Researcher: The target is a DUF7668 domain-containing protein from Pseudomonas.

Target sequence: MNSGQLAYGLRAYVKVKQLVITINQRDSQALQRDFGISTAVADEIYEAIDDYFDRGTKVSICPEMEAFESRGKQRPFVDVYETDDGALGLECILFADGEPSEAILHVEVSETDSQLSLYYKYIGS

Starting minibinder: PTEEERDQMTLDALYDTLETLYATRRNVKKAYKAAGNKDEDLKAAIKSLEEAMEIVEEMIMALMSEMSKKRAQQ

Co-folded model of the target and the binder:
């Protein structure tokens, strides 16, 4: 990831961290206000979380300092790619109580008028 | 400038600060490795940079939340 892509990726990382914190809080009003996520989509997110994790599990993403580091043959904890449309795609391994899990959060990020917008896609393996 | 413009300027500066902290931490870690992963002052510097990054991230998230709430009131 080049220097310009890293800077953009760090901004995206903070936005994704905010999303996951909001999901973990089950704050549907904040999901709609801050990320444009409808109540129906929020319910889908909660179902996916409940399918992967026991109730009471603290869901998070890895610390920033580890997010983009190479892990040899393994995917990085936050995998960043450019979509065909030129947007930035992020695949973020979700952590359960501080340990990486098989669940991956898929989002896209784009910039309009100096505003970074994060678009939820899905959670899956 | 308007309140919204001041908030955006602050947010941009915080993002610039986070990027600088990230790059600085990477460079200090290179020096730590070159010194044989033993230098206590370099290790302490890395830890301090990590703590600063966490604080800046928290400030960014709080500011984004406040800006979002202000827009929703319009």
């Amino acid at each position: 990831m080049n220097s310009g892509q890293l800077a953009y990726g760090l901004r995206a990382y903070v936005k994704v961290k905010q999303l996951v914190i909001t999901i973990n809080q089950r704050d549907s009003q904040a999901l709609q206000r801050d990320f444009g996520i409808s109540t129906a989509v929020a319910d889908e997110i909660y179902e996916a979380i409940d399918d992967y994790f026991d109730r009471g599990t603290k869901v998070s993403i890895c610390p920033e300092m580890e997010a983009f580091e190479s892990r040899g043959k393994q995917r990085p904890f936050v995998d960043v790619y450019e979509t065909d449309d030129g947007a930035l795609g992020l695949e973020c391994i979700l952590f359960a109580d501080g340990e990486p899990s098989e669940a991956i959060l898929h989002v896209e990020v784009s910039e309009t008028d100096s505003q970074l917008s994060l678009y939820y896609k899905y959670i899956g393996s | 400038p308007t309140e919204e413009e001041r908030d955006q300027m602050t947010l941009d500066a915080l993002y610039d600060t986070l990027e600088t902290l990230y790059a600085t931490r990477r460079n200090v870690k290179k020096a730590y490795k070159a010194a044989g992963n033993k230098d206590e002052d370099l290790k302490a510097a890395i830890k301090s940079l990590e703590e600063a990054m966490e604080i800046v991230e928290e400030m960014i998230m709080a500011l984004m939340s406040e800006m979002s709430k202000k827009r929703a009131q319009q």

Modeller: All structures and binding outcomes here are computed predictions, not laboratory measurements.

Researcher: Does L18D, in the binder's first helix, weaken binding?

Modeller: Yes, predicted binding is far weaker. Leucine rests against the target's E64, whereas the mutant cannot be placed reliably on the target. Putting an acid beside another acid, at the cost of a hydrophobic side chain, is a likely cause.

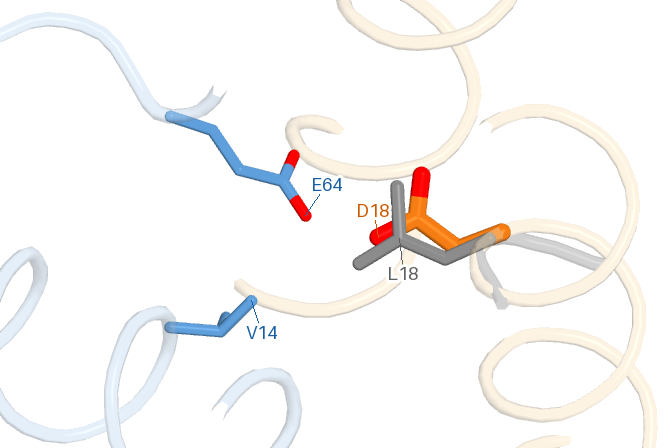
L18D laid onto the parent's pose near target V14 and E64, with the old side chain gray, the new one orange and target residues blue. Only one of the repeated predictions is pictured each time, with dashes for its possible hydrogen bonds; the text goes by what most predictions agree on, which may be fewer bonds.

Researcher: Does S65A, in the second helix, weaken or strengthen binding?

Modeller: Neither; the prediction is steady. Serine only grazes the target's Q18 and R33, and alanine still grazes Q18, so the hydroxyl seems to add little. The starting design remains the parent sequence.

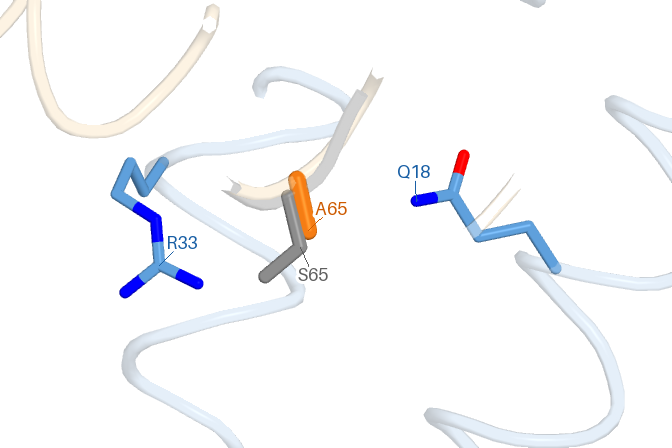
S65A with target Q18 and R33.

Researcher: Which direction does affinity move with E57D?

Modeller: Downward, in the prediction. Both acids form a salt bridge with the target's K17 while sitting near the like charge of its E64. New contacts appear with target M65 and E69, but binder L18 and Y22 leave E64, and binder M61 loses a backbone hydrogen bond to target Q18. Holding the charge on a shorter side chain may force a poorer fit.

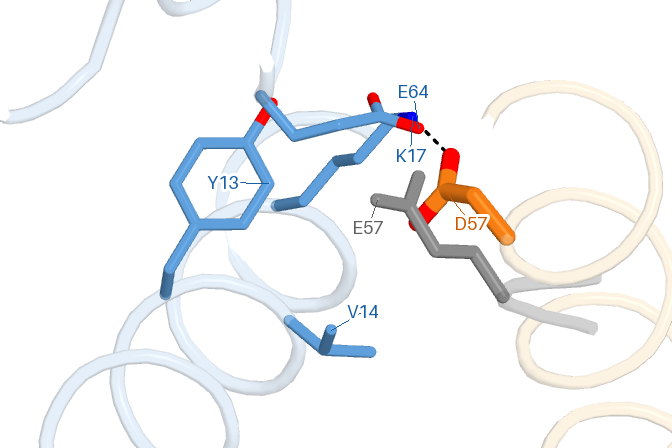
E57D with target Y13, V14, K17 and E64.

Researcher: With Y15Q, does the binder become less sticky?

Modeller: No, it is predicted to be about equally sticky. Tyrosine on the first helix lies against the target's R11 and V14, and glutamine keeps only R11, suggesting that this V14 contact is dispensable. The parent sequence keeps tyrosine.

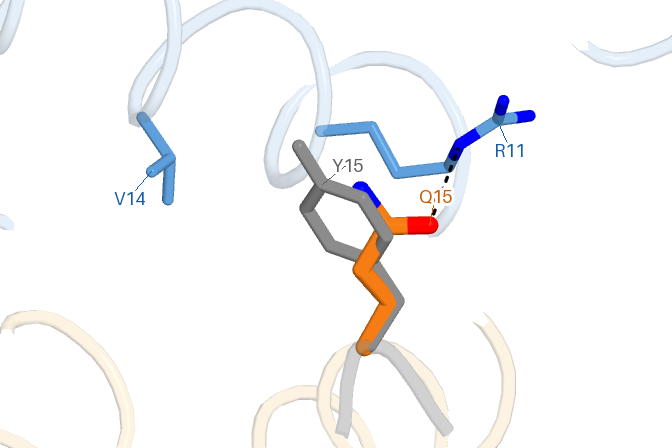
Y15Q with target R11 and V14.

Researcher: Does M61I undermine what the parent sequence does well?

Modeller: No, it improves predicted binding and is carried forward. Methionine on the second helix touches the target's K17, Q18 and I21. Isoleucine gives up I21 and the backbone hydrogen bond to Q18, but stays against K17 and Q18 and adds V14. Its compact, branched shape may fit better against that hydrophobic valine.

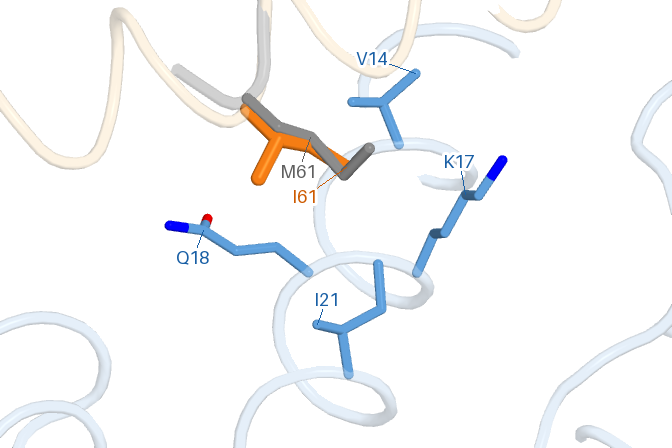
M61I with target V14, K17, Q18 and I21.

Researcher: If we swap in S65T, does the binder hold on any differently?

Modeller: Not really; the modelled hold is much the same, so serine stays. Both side chains only skim the target's Q18, R33 and D34, and the extra methyl group finds no new partner.

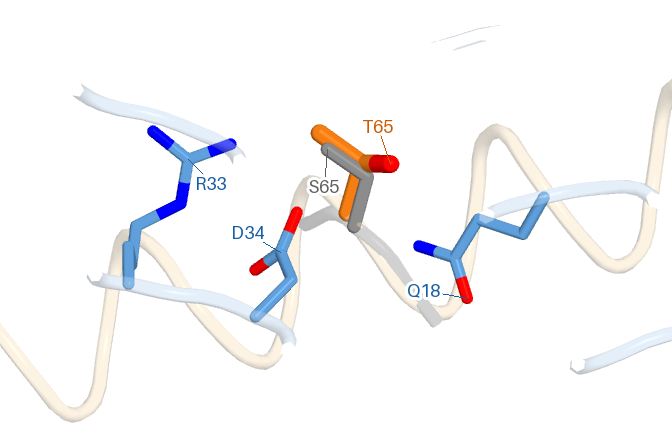
S65T with target Q18, R33 and D34.

Researcher: Does E54S weaken binding?

Modeller: Yes, it is predicted to. In this parent sequence, E54 on the second helix forms a salt bridge with the target's K17. Serine, short and uncharged, makes no lasting contact with the target, so the lost charge pair probably explains the decline.

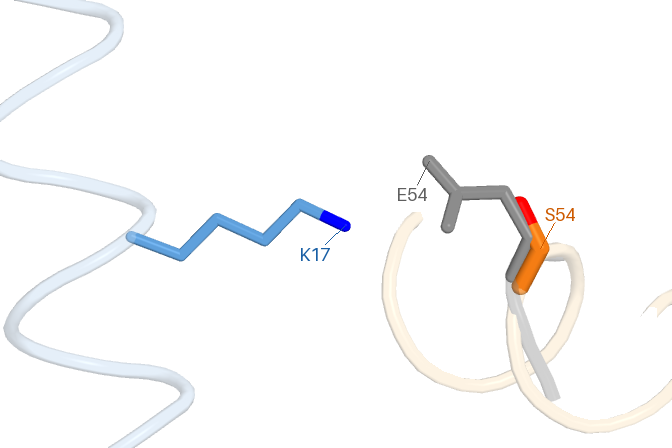
E54S with target K17.

Researcher: Does E57V weaken or strengthen binding?

Modeller: It strengthens predicted binding and joins the parent sequence. Valine gives up the salt bridge to the target's K17, but nestles against K17 and E64 without repelling the latter. Binder Y22 moves from target E64 to M65 and hydrogen-bonds to E69, while binder M53 also reaches M65. Since aspartate fares worse, the benefit seems to come from replacing charge with hydrophobic surface, rather than from shortening alone.

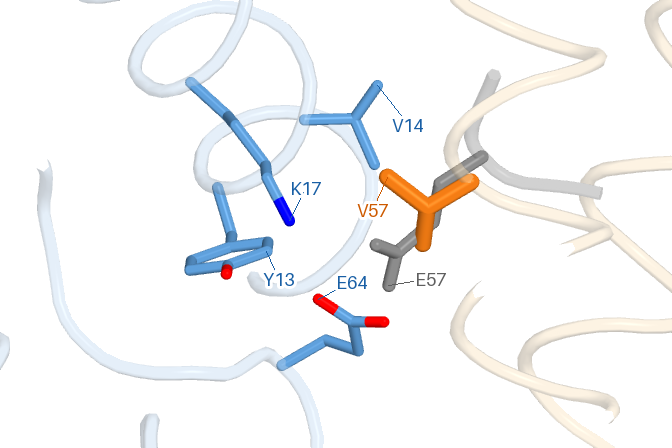
E57V with target Y13, V14, K17 and E64.

Researcher: Which way does affinity move with M53Y?

Modeller: Computed affinity goes down. Either side chain at this second-helix position meets the target's E64 and M65. However, binder L18 loses target L10, binder E19 loses target A7, and binder E54 trades a backbone hydrogen bond to target E64 for a salt bridge with K17. The bulky ring may nudge the first helix away from the target.

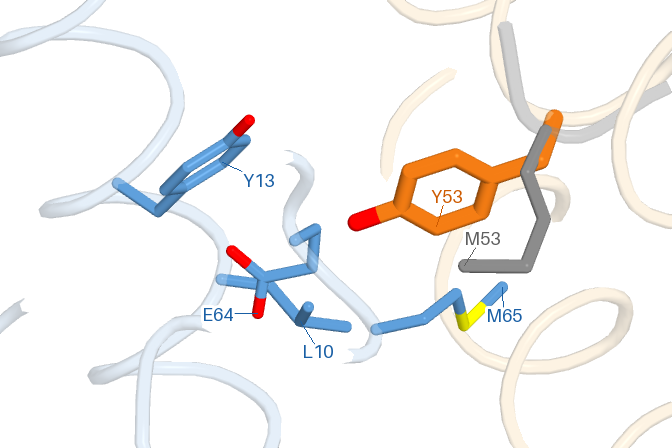
M53Y with target L10, Y13, E64 and M65.

Researcher: Is the I61T mutant less sticky toward the target?

Modeller: Yes, it is predicted to be far less sticky. Isoleucine sits against the target's V14, K17 and Q18, while threonine merely brushes V14 and Q18. Binder K69 also loses its packing against target R33. Threonine is branched too, but smaller and polar, so this site appears to need hydrophobic bulk.

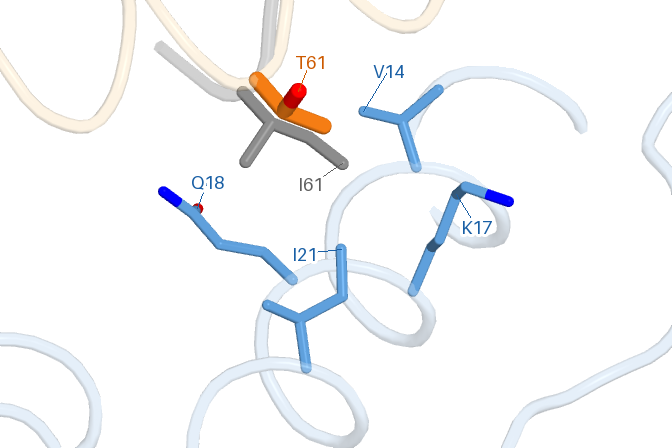
I61T with target V14, K17, Q18 and I21.

Researcher: Does A23I undermine the parent sequence's grip?

Modeller: No, it builds on it in the prediction, and the change is kept. Alanine on the first helix has no stable target contact, whereas isoleucine reaches the target's L6. Binder Y22 also gains a hydrogen bond to the backbone of target F68. The larger side chain plausibly extends the hydrophobic patch around L6.

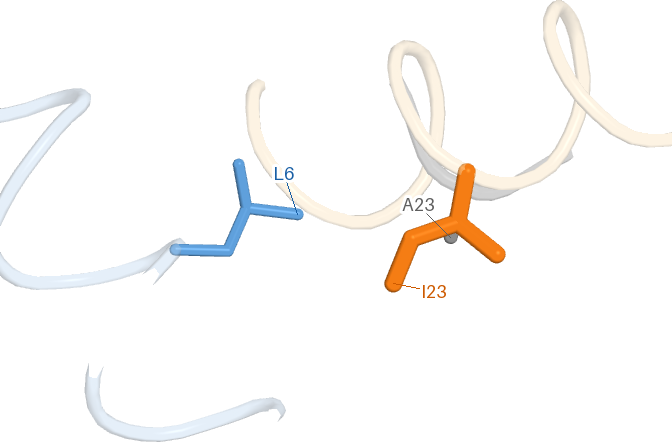
A23I with target L6.

Researcher: If we put S65T into this parent sequence, does the binder hold on differently?

Modeller: Not really; the expected hold is as before, and serine stays. Threonine now hydrogen-bonds to the target's Q18, where serine only grazes Q18 and R33, and binder K69 no longer holds its charge close to target R33. The contacts don't explain why this brings no clear gain.

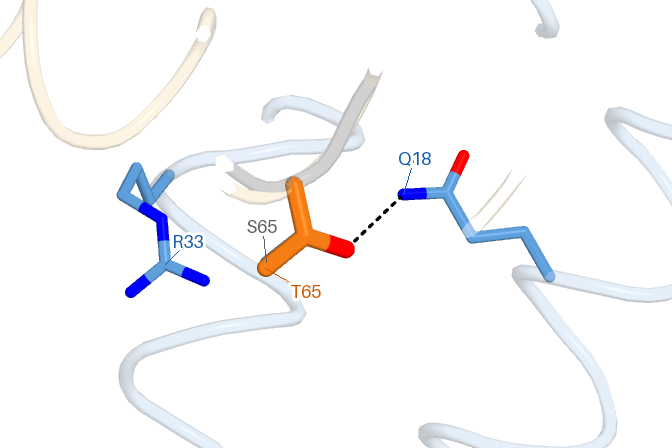
S65T with target Q18 and R33.

Researcher: Does A72D weaken binding?

Modeller: No, predicted binding looks unaffected, so alanine stays. Near the end of the second helix, both residues lean on the target's R33, and aspartate forms no salt bridge with it. Binder R26 gains a hydrogen bond to the backbone of target F68, without evident benefit.

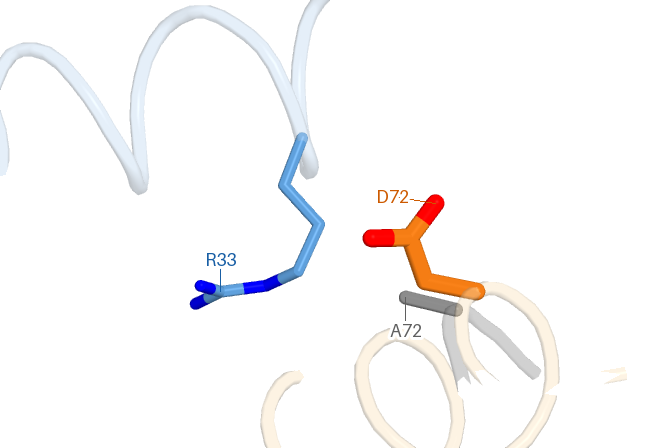
A72D with target R33.

Researcher: Does E50I weaken or strengthen binding?

Modeller: It weakens modelled binding. Both side chains touch the target's M65 from the second helix, but binder M53 now loses that methionine. Binder Y22 also loses its hydrogen bond to target F68, and binder R26 its salt bridge with target E69. Isoleucine might seem a natural partner for methionine, yet it appears to unsettle the surrounding contacts.

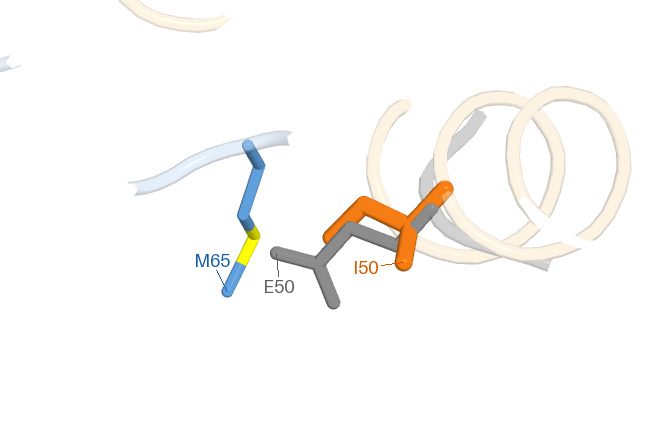
E50I with target M65.

Researcher: Where does affinity go with E19D?

Modeller: Predicted affinity drops sharply. Glutamate on the first helix lies along the target's L6, A7 and L10, while aspartate reaches only A7. Binder Y22 loses its contact with target M65 and its hydrogen bond to F68, and binder R26 its salt bridge with target E69. The charge is unchanged, so glutamate's extra methylene and reach probably matter here.

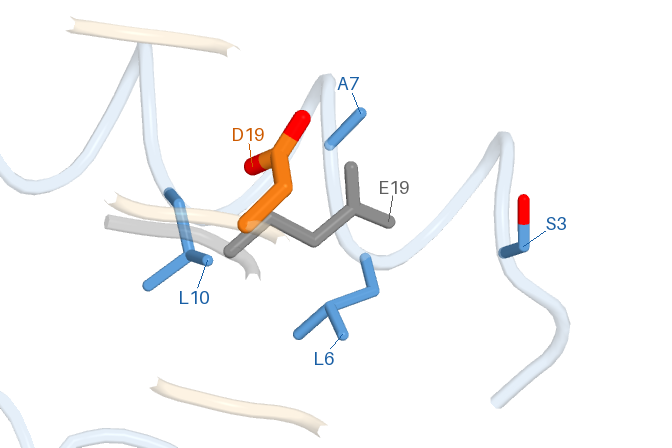
E19D with target S3, L6, A7 and L10.

Researcher: With M53I, does the binder become less sticky?

Modeller: Yes, less sticky by prediction. Isoleucine still meets the target's E64 and M65, but binder Y22 loses M65, and binder E54 touches M65 while losing its backbone hydrogen bond to E64. With tyrosine also faring worse, this site may need methionine's flexible, unbranched chain.

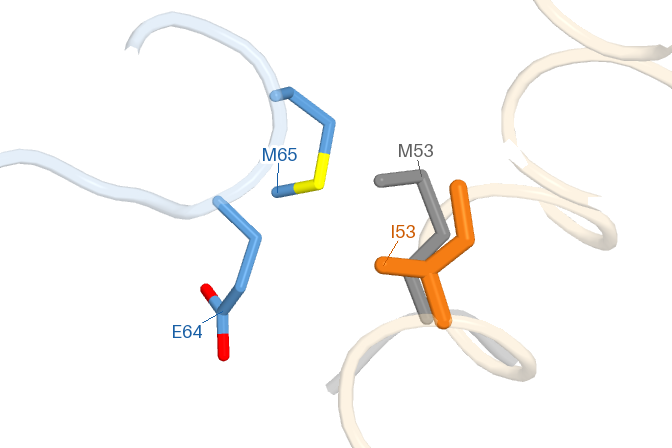
M53I with target E64 and M65.

Researcher: Which design ranks highest overall?

Modeller: The one carrying A23I, E57V and M61I, which has a confidently modelled interface and is predicted to bind far better than the start.

Its sequence: PTEEERDQMTLDALYDTLETLYITRRNVKKAYKAAGNKDEDLKAAIKSLEEAMEIVVEMIIALMSEMSKKRAQQ

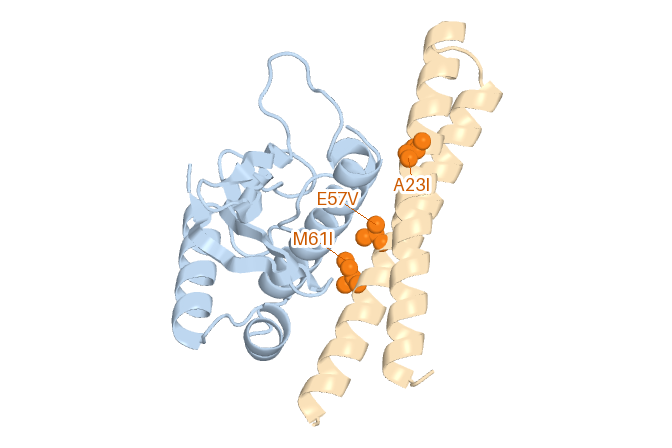
The whole final complex, with the target pale blue, the binder pale orange and the side chains from A23I, E57V and M61I as orange spheres.

Researcher: What does this target want from a binder?

Modeller: The predictions favor close hydrophobic packing from both helices. On the first, that means isoleucine at 23 against target L6, and a side chain with glutamate's reach at 19 along target L6, A7 and L10. Binder L18 also meets L10, while binder Y22 links that patch to target M65, F68 and E69, though no mutant tests Y22 directly.

On the second helix, they favor branched hydrophobic residues: valine at 57 against target K17 and E64, and isoleucine at 61 against target V14, K17 and Q18. Around target E64 and M65, they favor keeping a flexible methionine at 53 and glutamates at 50 and 54. Binder positions 15, 65 and 72 tolerate the changes tried.

The choices most strongly disfavored are aspartate at 18 or 19 and a small polar residue such as threonine at 61. The predictions also argue against an acid at 57, serine at 54, isoleucine at 50, and a ring or branch at 53, so added hydrophobic surface seems to help only where its shape fits.